The target is the cyanophage baseplate Pam3 plug gp18 domain-containing protein from Silvanigrellales, possibly just one domain of it.

Target sequence: MALFEIPLLKSKYYEFSIPLDGTVFNFEFCWNERSERFFISLYDSEKNLIISSVPAVIKIPLFYGIKEKKLPNGKLFFIDTTNSLKKYIFQDFGTKIKLFYEGKG

Starting minibinder sequence: GKATFTVREFPPDENGKLRKLAELEIEYEADENGVMPPSVVKIVRDLAYKLKEEALKEFGKPNKLKVTLN

The predicted pose of the binder on its target:
């Protein structure tokens, strides 16, 4: 069982590819100014869409309850490392809020 | 392992395009579980931020950086 941090960037829009349990996934992060939320889209290694525009929520696994076989086998979740936030703002991501992947390996 | 990070200008330009500001490619030695070490996570975060800052100052050219960590 492995738990590791996936780096979050100080940008309102960014993409990255990273291996999770040996399989490469492509993430797209977009900050929505109107709703004041990050939305995450996930693509497979060939950049085919797996799931689009999932809102970032603290503590709850990002894809909780979603039946999609192409999702990573482990759990992705955002953690408020200060344990004090009631509502996040853009500046909290990458500082107070960090993204973790809990893999099976 | 290998991870790539791409930072784009936001909001979109007048043509609706998200211009690339920075691209970071990191090759690193994964641990026995295939996990990115915490030191690599810190380096990625710090470098991506610096590349974005420099790109915003320089107009028109995205900053690209490839780093190999052993």
């Amino acid at each position: 069982m492995a738990l590791f941090e996936i780096p979050l960037l100080k940008s309102k829009y960014y993409e990255f590819s990273i291996p999770l349990d040996g399989t490469v996934f492509n993430f797209e992060f977009c900050w929505n100014e109107r709703s004041e939320r990050f939305f995450i889209s996930l693509y497979d290694s060939e950049k085919n869409l797996i799931i689009s525009s999932v809102p970032a929520v603290i503590k709850i696994p990002l894809f909780y309850g979603i039946k999609e076989k192409k999702l990573p086998n482990g759990k992705l979740f955002f953690i408020d490392t200060t344990n004090s936030l009631k509502k996040y703002i853009f500046q909290d991501f990458g500082t107070k809020i960090k993204l973790f992947y809990e893999g099976k390996g | 392992g290998k991870a790539t990070f791409t930072v784009r200008e936001f909001p979109p330009d007048e043509n609706g395009k998200l211009r690339k500001l920075a691209e970071l490619e990191i090759e690193y030695e994964a641990d026995e579980n295939g996990v990115m070490p915490p030191s690599v996570v810190k380096i990625v975060r710090d470098l991506a931020y610096k590349l974005k800052e420099e790109a915003l100052k320089e107009f028109g050219k995205p900053n690209k950086l490839k780093v190999t960590l052993n």

All structures and binding outcomes here are computed predictions, with no experimental measurement behind them.

## Mutant 1: position 11

With the binder's Pro11 changed to Ile, predicted affinity for the target rises sharply. The starting design has no reliable docked position, yet Ile11, in the binder's first strand, makes no lasting contact with the target. The benefit is probably indirect: proline lacks a backbone NH and suits strands poorly, whereas isoleucine favors them. This mutant becomes the best design so far.

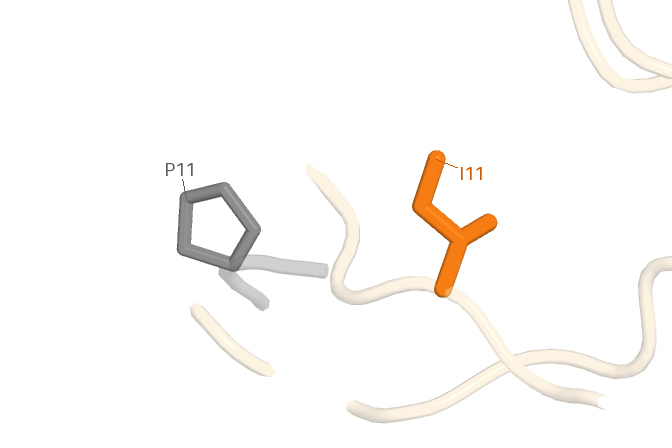
Pro11 to Ile, with the old binder overlaid on the new pose, old side chain gray and new orange; target residues, blue in these close-ups, are too distant to appear. In every panel, a dashed line is a polar contact in that particular model; the text counts only contacts that most of the models share.

## Mutant 2: positions 8 and 35

Binding-wise, the mutant combining Arg8 to Lys and Val35 to Glu is predicted to be impaired. Lys8 keeps the backbone hydrogen bond to the target's Glu15 but loses arginine's salt bridge with it. In a binder loop, Glu35 still touches the target's Phe4 but gives up Ala2. Burying charge against this nonpolar patch may be costly, though either change could be responsible. Neither is kept.

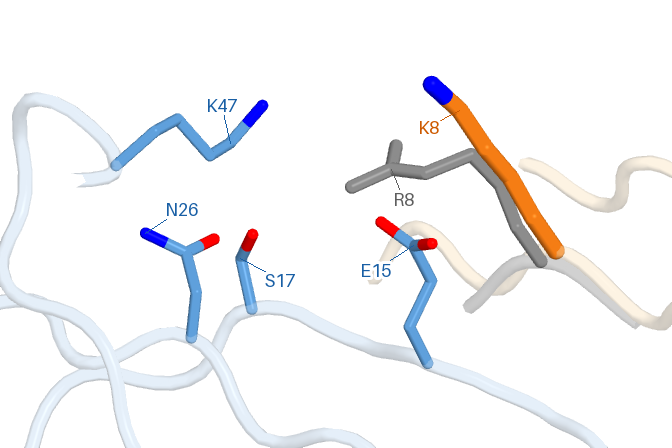
Arg8 to Lys, with target residues Glu15, Ser17, Asn26 and Lys47.

## Mutant 3: positions 5, 6, 9 and 10

Changing Phe5 to Tyr, Thr6 to Val, Glu9 to Ser and Phe10 to His renders the binder far less potent at binding in the prediction. Backbone hydrogen bonds from binder positions 6 and 10 to the target's Ser17 and Tyr13 survive, so the first strand still pairs with the target's strand. Tyr5 and His10 even add hydrogen bonds. However, Ser9 only grazes the target's Leu9, Ser11 and Tyr14, where Glu9 lay snugly, and the binder's Val7 loses Leu9. Looser packing may outweigh the new bonds. The set is dropped.

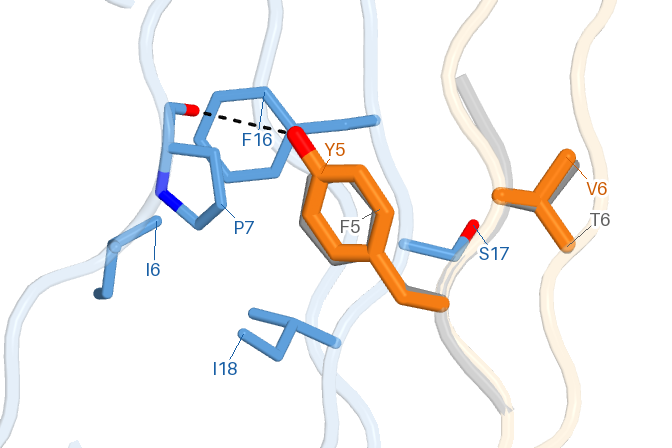
Phe5 to Tyr and Thr6 to Val, with target residues Pro7, Phe16, Ser17 and Ile18.

## Mutant 4: position 52

With Lys52 changed to Glu in the binder's helix, predicted affinity falls. Lys52 donates a hydrogen bond to the backbone of the target's Lys10. Glutamate cannot donate that bond and merely brushes Lys10 and Ser11, which likely explains the loss. Lys52 stays.

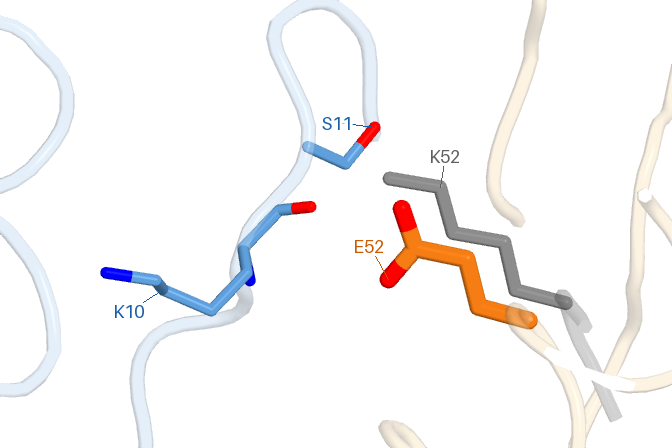
Lys52 to Glu, with target residues Lys10 and Ser11.

## Mutant 5: positions 10 and 35

For binding, the mutant carrying Phe10 to Tyr and Val35 to Leu is predicted to be impaired. Tyr10 preserves phenylalanine's contacts with the target's Tyr13 and Glu15 and adds a hydrogen bond to Glu15. Leu35 touches the target's Phe4 but loses Ala2, as Glu35 did. Shape may therefore matter at position 35 as well as polarity, although the changes are not tested separately. Both are discarded.

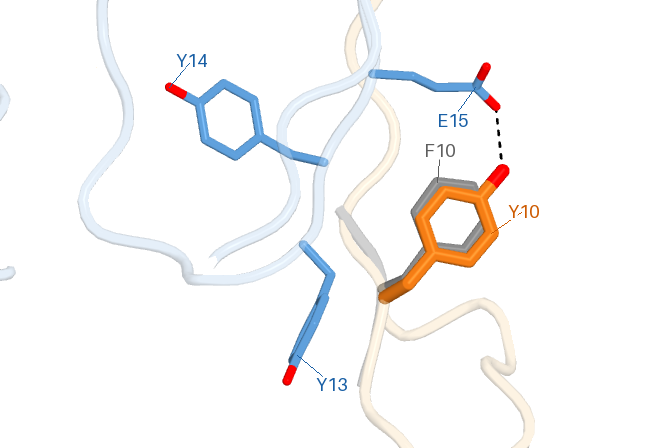
Phe10 to Tyr, with target residues Tyr13, Tyr14 and Glu15.

## Mutant 6: position 8

Arg8 to Glu leaves the binder much less potent in the prediction, and the complex can no longer be modelled with confidence. Arg8 forms a salt bridge with the target's Glu15. An acid here would face a like charge just where the backbones pair, so repulsion is a plausible cause. The change is rejected.

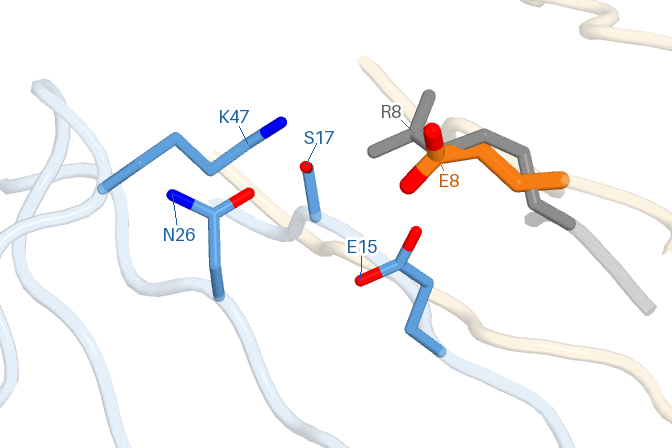
Arg8 to Glu, overlaid on the earlier pose, with target residues Glu15, Ser17, Asn26 and Lys47.

## Mutant 7: positions 4, 5, 10 and 52

With Thr4 to Ser, Phe5 to Tyr, Phe10 to Asp and Lys52 to Arg introduced, predicted affinity falls steeply. Ser4 gains a backbone hydrogen bond to the target's Ser17, while Tyr5 trades the target's Ile18 for Leu9 and Tyr14. Asp10 loses the backbone bond to Tyr13 and touches the target's Lys12 instead, and Arg52 loses the bond to Lys10. The strand pairing appears to be disturbed, though no single change can be blamed. None is kept.

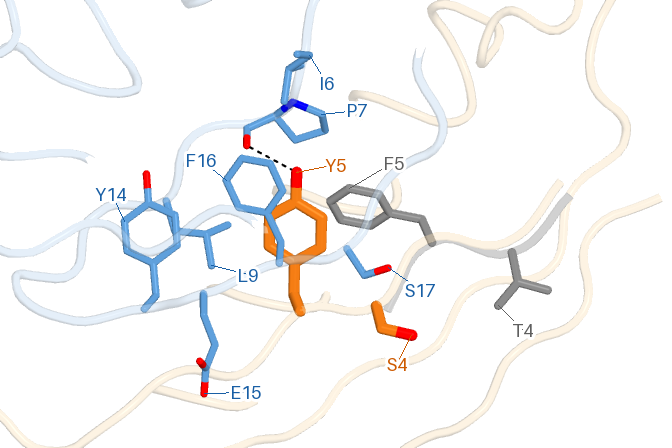
Phe5 to Tyr and Thr4 to Ser, with the old binder overlaid on the new pose and target residues Pro7, Leu9, Tyr14, Phe16 and Ser17.

## Mutant 8: position 5

Binding-wise, the Phe5 to Arg mutant is predicted to be severely impaired. Phe5 nestles against the target's Pro7, Phe16 and Ile18, whereas Arg5 retains only Ile18. Elsewhere, the binder's Met36 leaves the target's Phe4, and its Arg45 loses a salt bridge with Glu5. A charged group probably suits this hydrophobic patch poorly and unsettles the surrounding interface. Arg5 is not adopted.

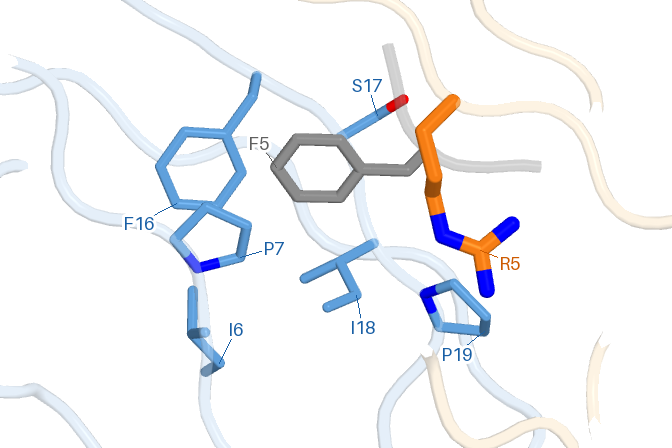
Phe5 to Arg, with target residues Pro7, Phe16 and Ile18.

## Mutant 9: positions 4, 8, 10 and 44

Together, Thr4 to Gly, Arg8 to Gln, Phe10 to Leu and Val44 to Glu make the binder far less potent in the prediction. No dependable binding mode emerges, so only the old contacts offer clues. Val44, in the helix, rests against the target's Pro7, an unwelcoming neighbor for a charge, and glycine may loosen the first strand. These remain guesses, and the set is dropped.

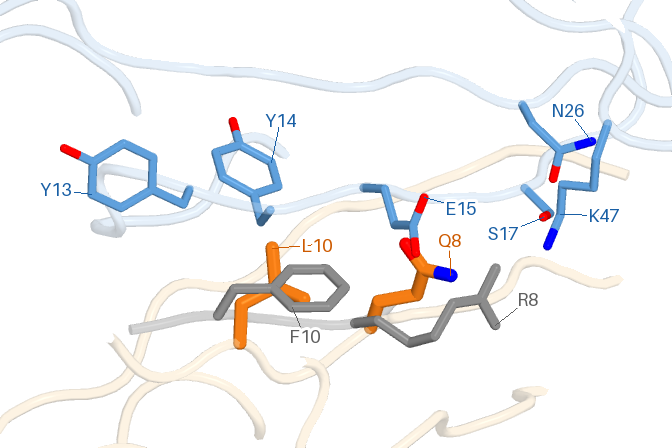
Arg8 to Gln and Phe10 to Leu, overlaid on the earlier pose, with target residues Tyr13, Glu15 and Lys47.

## Mutant 10: positions 4, 9, 10 and 48

With Thr4 to Asn, Glu9 to Leu, Phe10 to Ile and Ala48 to Met introduced, predicted affinity drops greatly. Asn4 stays marginal, and Ile10 keeps phenylalanine's partners. Met48 extends from the helix to the target's Pro7 and Leu8 as well as Leu9. The binder's new Leu9, however, loses the target's Ser11 and Tyr14, and its Val7 loses the target's Leu9. With gains and losses mixed, the contacts do not identify a cause. The mutant is set aside.

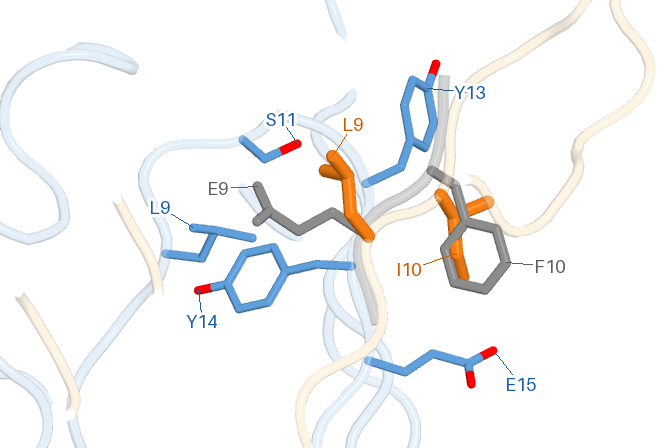
Phe10 to Ile and Glu9 to Leu, with target residues Leu9, Ser11, Tyr13, Tyr14 and Glu15.

## Mutant 11: position 9

In binding, the Glu9 to Thr mutant is predicted to be impaired. Glutamate reaches the target's Leu9, Ser11 and Tyr14, but threonine touches only Tyr14. Threonine generally suits strands, so the likelier problem is lost contact with the target loop holding Leu9 and Ser11. The change is not kept.

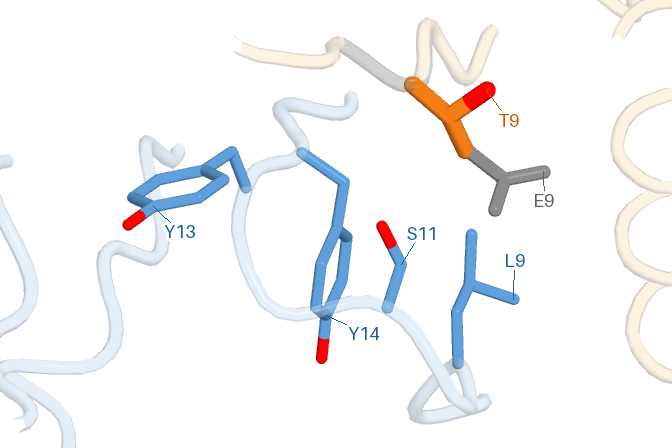
Glu9 to Thr, with target residues Leu9, Ser11, Tyr13 and Tyr14.

## Mutant 12: positions 9 and 10

Glu9 to Arg with Phe10 to Pro renders the binder much less potent in the prediction, and its placement becomes uncertain. Phe10 pairs through its backbone with the target's Tyr13, and proline, lacking an NH, would be expected to disrupt that pairing. Reversing the charge at position 9 may also hurt. Both changes are rejected.

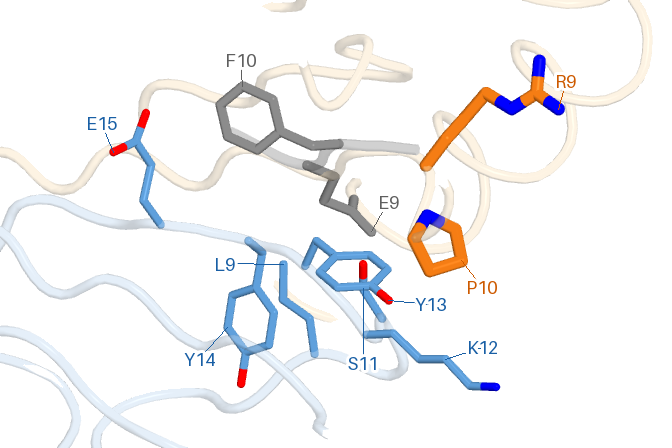
Phe10 to Pro and Glu9 to Arg, overlaid on the earlier pose, with target residues Ser11, Lys12, Tyr13 and Glu15.

## Mutant 13: position 41

With Val41 changed to His in the helix, predicted affinity falls. His41 keeps valine's contacts with the target's Glu5 and Pro7, adds Ile6, and hydrogen bonds to the Glu5 backbone. Meanwhile, the binder's Val35, Met36 and Val44 lose the target's Ala2, Phe4 and Pro7, respectively. The larger ring may prop the surfaces apart, gaining locally at its neighbors' expense. Val41 stays.

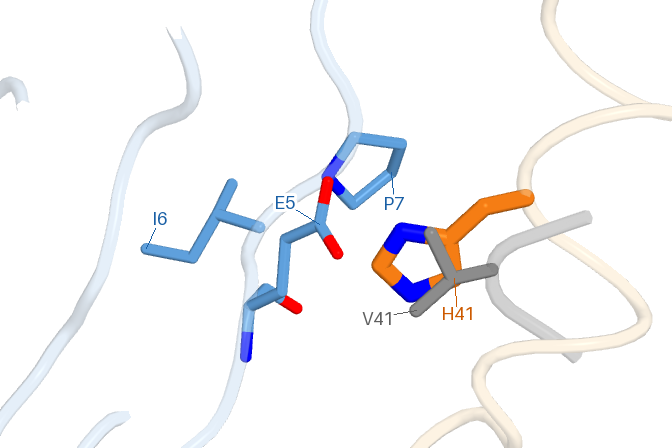
Val41 to His, with target residues Glu5, Ile6 and Pro7.

## Mutant 14: positions 8 and 48

Binding-wise, the mutant with Arg8 to Ile and Ala48 to Met is predicted to be improved. Ile8 keeps the backbone hydrogen bond to the target's Glu15. The salt bridge goes, showing that it is dispensable here, but so does a close approach to the target's like-charged Lys47. Isoleucine may also stabilize the strand, while Met48 offers the target's Leu9 more nonpolar surface than alanine does. The credit cannot be divided, and both changes enter the best design so far.

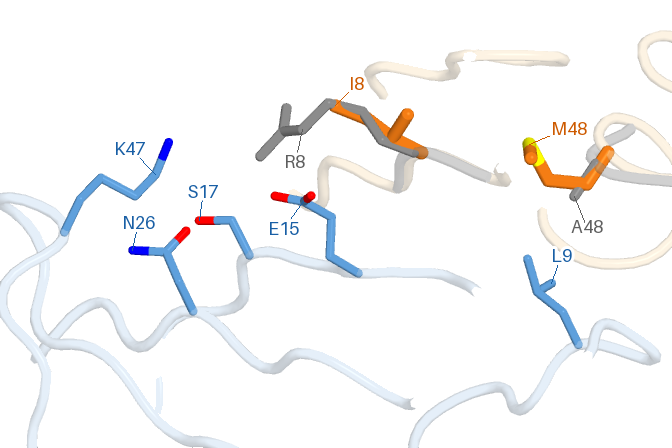
Arg8 to Ile and Ala48 to Met, with target residues Leu9, Glu15 and Lys47.

## Mutant 15: position 36

Met36 to Ile renders the binder less potent in the prediction. From its loop, Met36 spans the target's Phe4, Pro7 and Ile18, while Ile36 misses Pro7. Both are hydrophobic, so methionine's length and flexibility probably make the difference. Met36 stays.

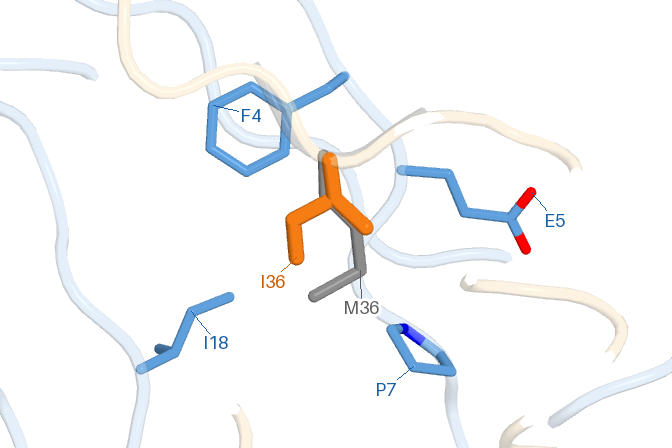
Met36 to Ile, with target residues Phe4, Pro7 and Ile18.

## Mutant 16: positions 5, 9, 63 and 65

With Phe5 to Met, Glu9 to Asp, Asn63 to Arg and Leu65 to Lys introduced, predicted affinity rises. Met5 covers the same target residues as phenylalanine: Pro7, Phe16 and Ile18. Asp9 preserves the hydrogen bond that Glu9 now makes to the target's Ser11 and recovers contact with Leu9, lost in mutant 14. Arg63 and Lys65, in the third strand, make no persistent target contact. The fit at positions 5 and 9 may be better, but no change is isolated. All four join the best design so far.

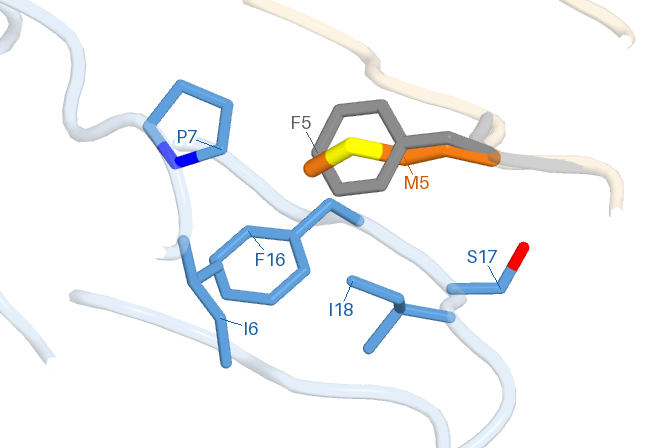
Phe5 to Met, with target residues Pro7, Phe16 and Ile18.

## Mutant 17: position 18

As for binding, the Leu18 to Glu mutant is predicted to be essentially unchanged. Both side chains lean against the target's Tyr13 from the binder's second strand. This contact may be exposed enough for a charged tip to remain in water. With no clear gain, Leu18 stays.

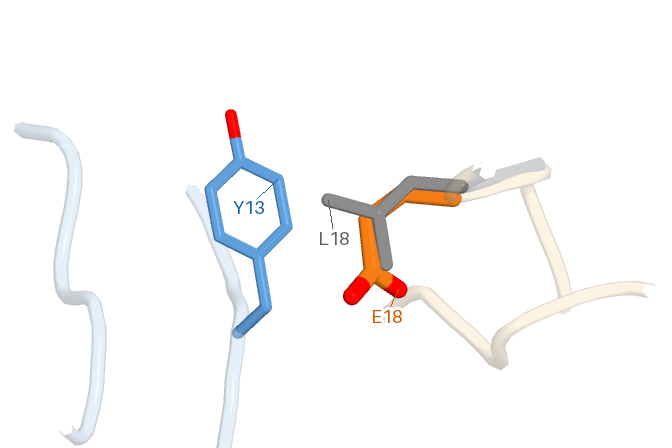
Leu18 to Glu, with target residue Tyr13.

## Mutant 18: positions 9, 10, 18 and 35

Asp9 to Pro, Phe10 to Tyr, Leu18 to Met and Val35 to Ile together render the binder far less potent in the prediction. Met18 and Ile35 keep their predecessors' partners, and Tyr10 again hydrogen bonds to the target's Glu15. Pro9 loses the bond to the target's Ser11, while the binder's Val7 and Met36 lose Leu9 and Ile18, respectively. Proline within the pairing strand is the likeliest cause, though unproven. The set is discarded.

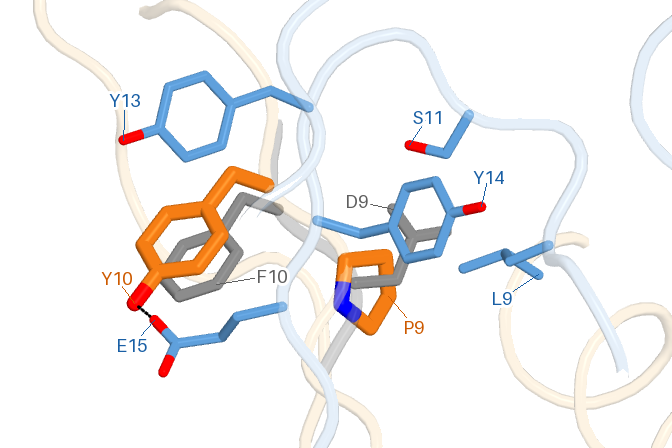
Phe10 to Tyr and Asp9 to Pro, with target residues Leu9, Ser11, Tyr13 and Glu15.

## Mutant 19: positions 5 and 10

With Met5 to Glu and Phe10 to Lys introduced, predicted affinity falls sharply, and no trustworthy arrangement of the complex remains. Glu5 would bring charge to the target's Pro7, Phe16 and Ile18, echoing the problem inferred for Arg5. Lys10 would remove the ring lying against the target's Tyr13. Either could contribute, and neither is kept.

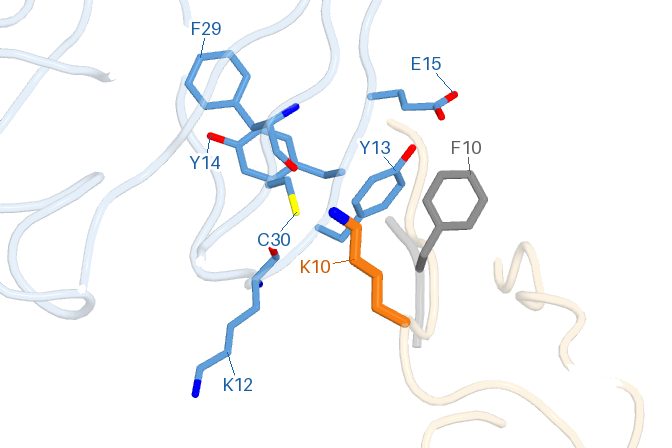
Phe10 to Lys, overlaid on the earlier pose, with target residues Lys12, Tyr13 and Glu15.

## What the target wants

The best design overall is mutant 16, with a confidently modelled interface and far stronger predicted binding than the start. It carries Phe5 to Met, Arg8 to Ile, Glu9 to Asp, Pro11 to Ile, Ala48 to Met, Asn63 to Arg and Leu65 to Lys.

Final sequence: GKATMTVIDFIPDENGKLRKLAELEIEYEADENGVMPPSVVKIVRDLMYKLKEEALKEFGKPRKKKVTLN

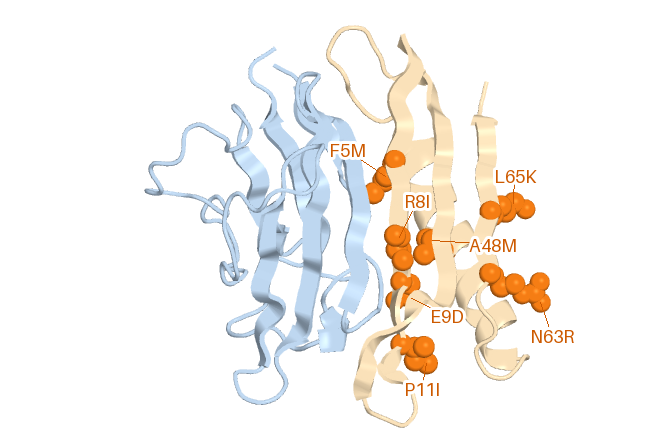
The final complex, with the target pale blue, the binder pale orange and side chains that differ from the start as orange spheres.

The predictions favor a regular binder strand whose positions 6, 8 and 10 pair through the backbone with the target's Ser17, Glu15 and Tyr13. Along it, they favor nonpolar Met or Phe at 5, Val at 7 against the target's Leu9 and Phe16, Ile at 8 and 11, and Asp or Glu at 9 beside the target's Ser11. Every mutant replacing Phe10 fares worse, although that replacement is never tested alone.

Around this strand, the predictions favor close hydrophobic packing: the binder's Val35 against the target's Ala2 and Phe4, a long Met36 against Phe4 and Ile18, compact Val41 and Val44 against Pro7, and Met48 against Leu9. The binder's Arg45 supplies a salt bridge to the target's Glu5, and Lys52 donates a hydrogen bond to the Lys10 backbone. Binder position 18 tolerates either Leu or Glu.

They disfavor proline at binder positions 9 to 11, charge at 5, an acid at 8 or 52, a bulky ring at 41, and extra hydrogen bonds gained at the cost of neighboring packing.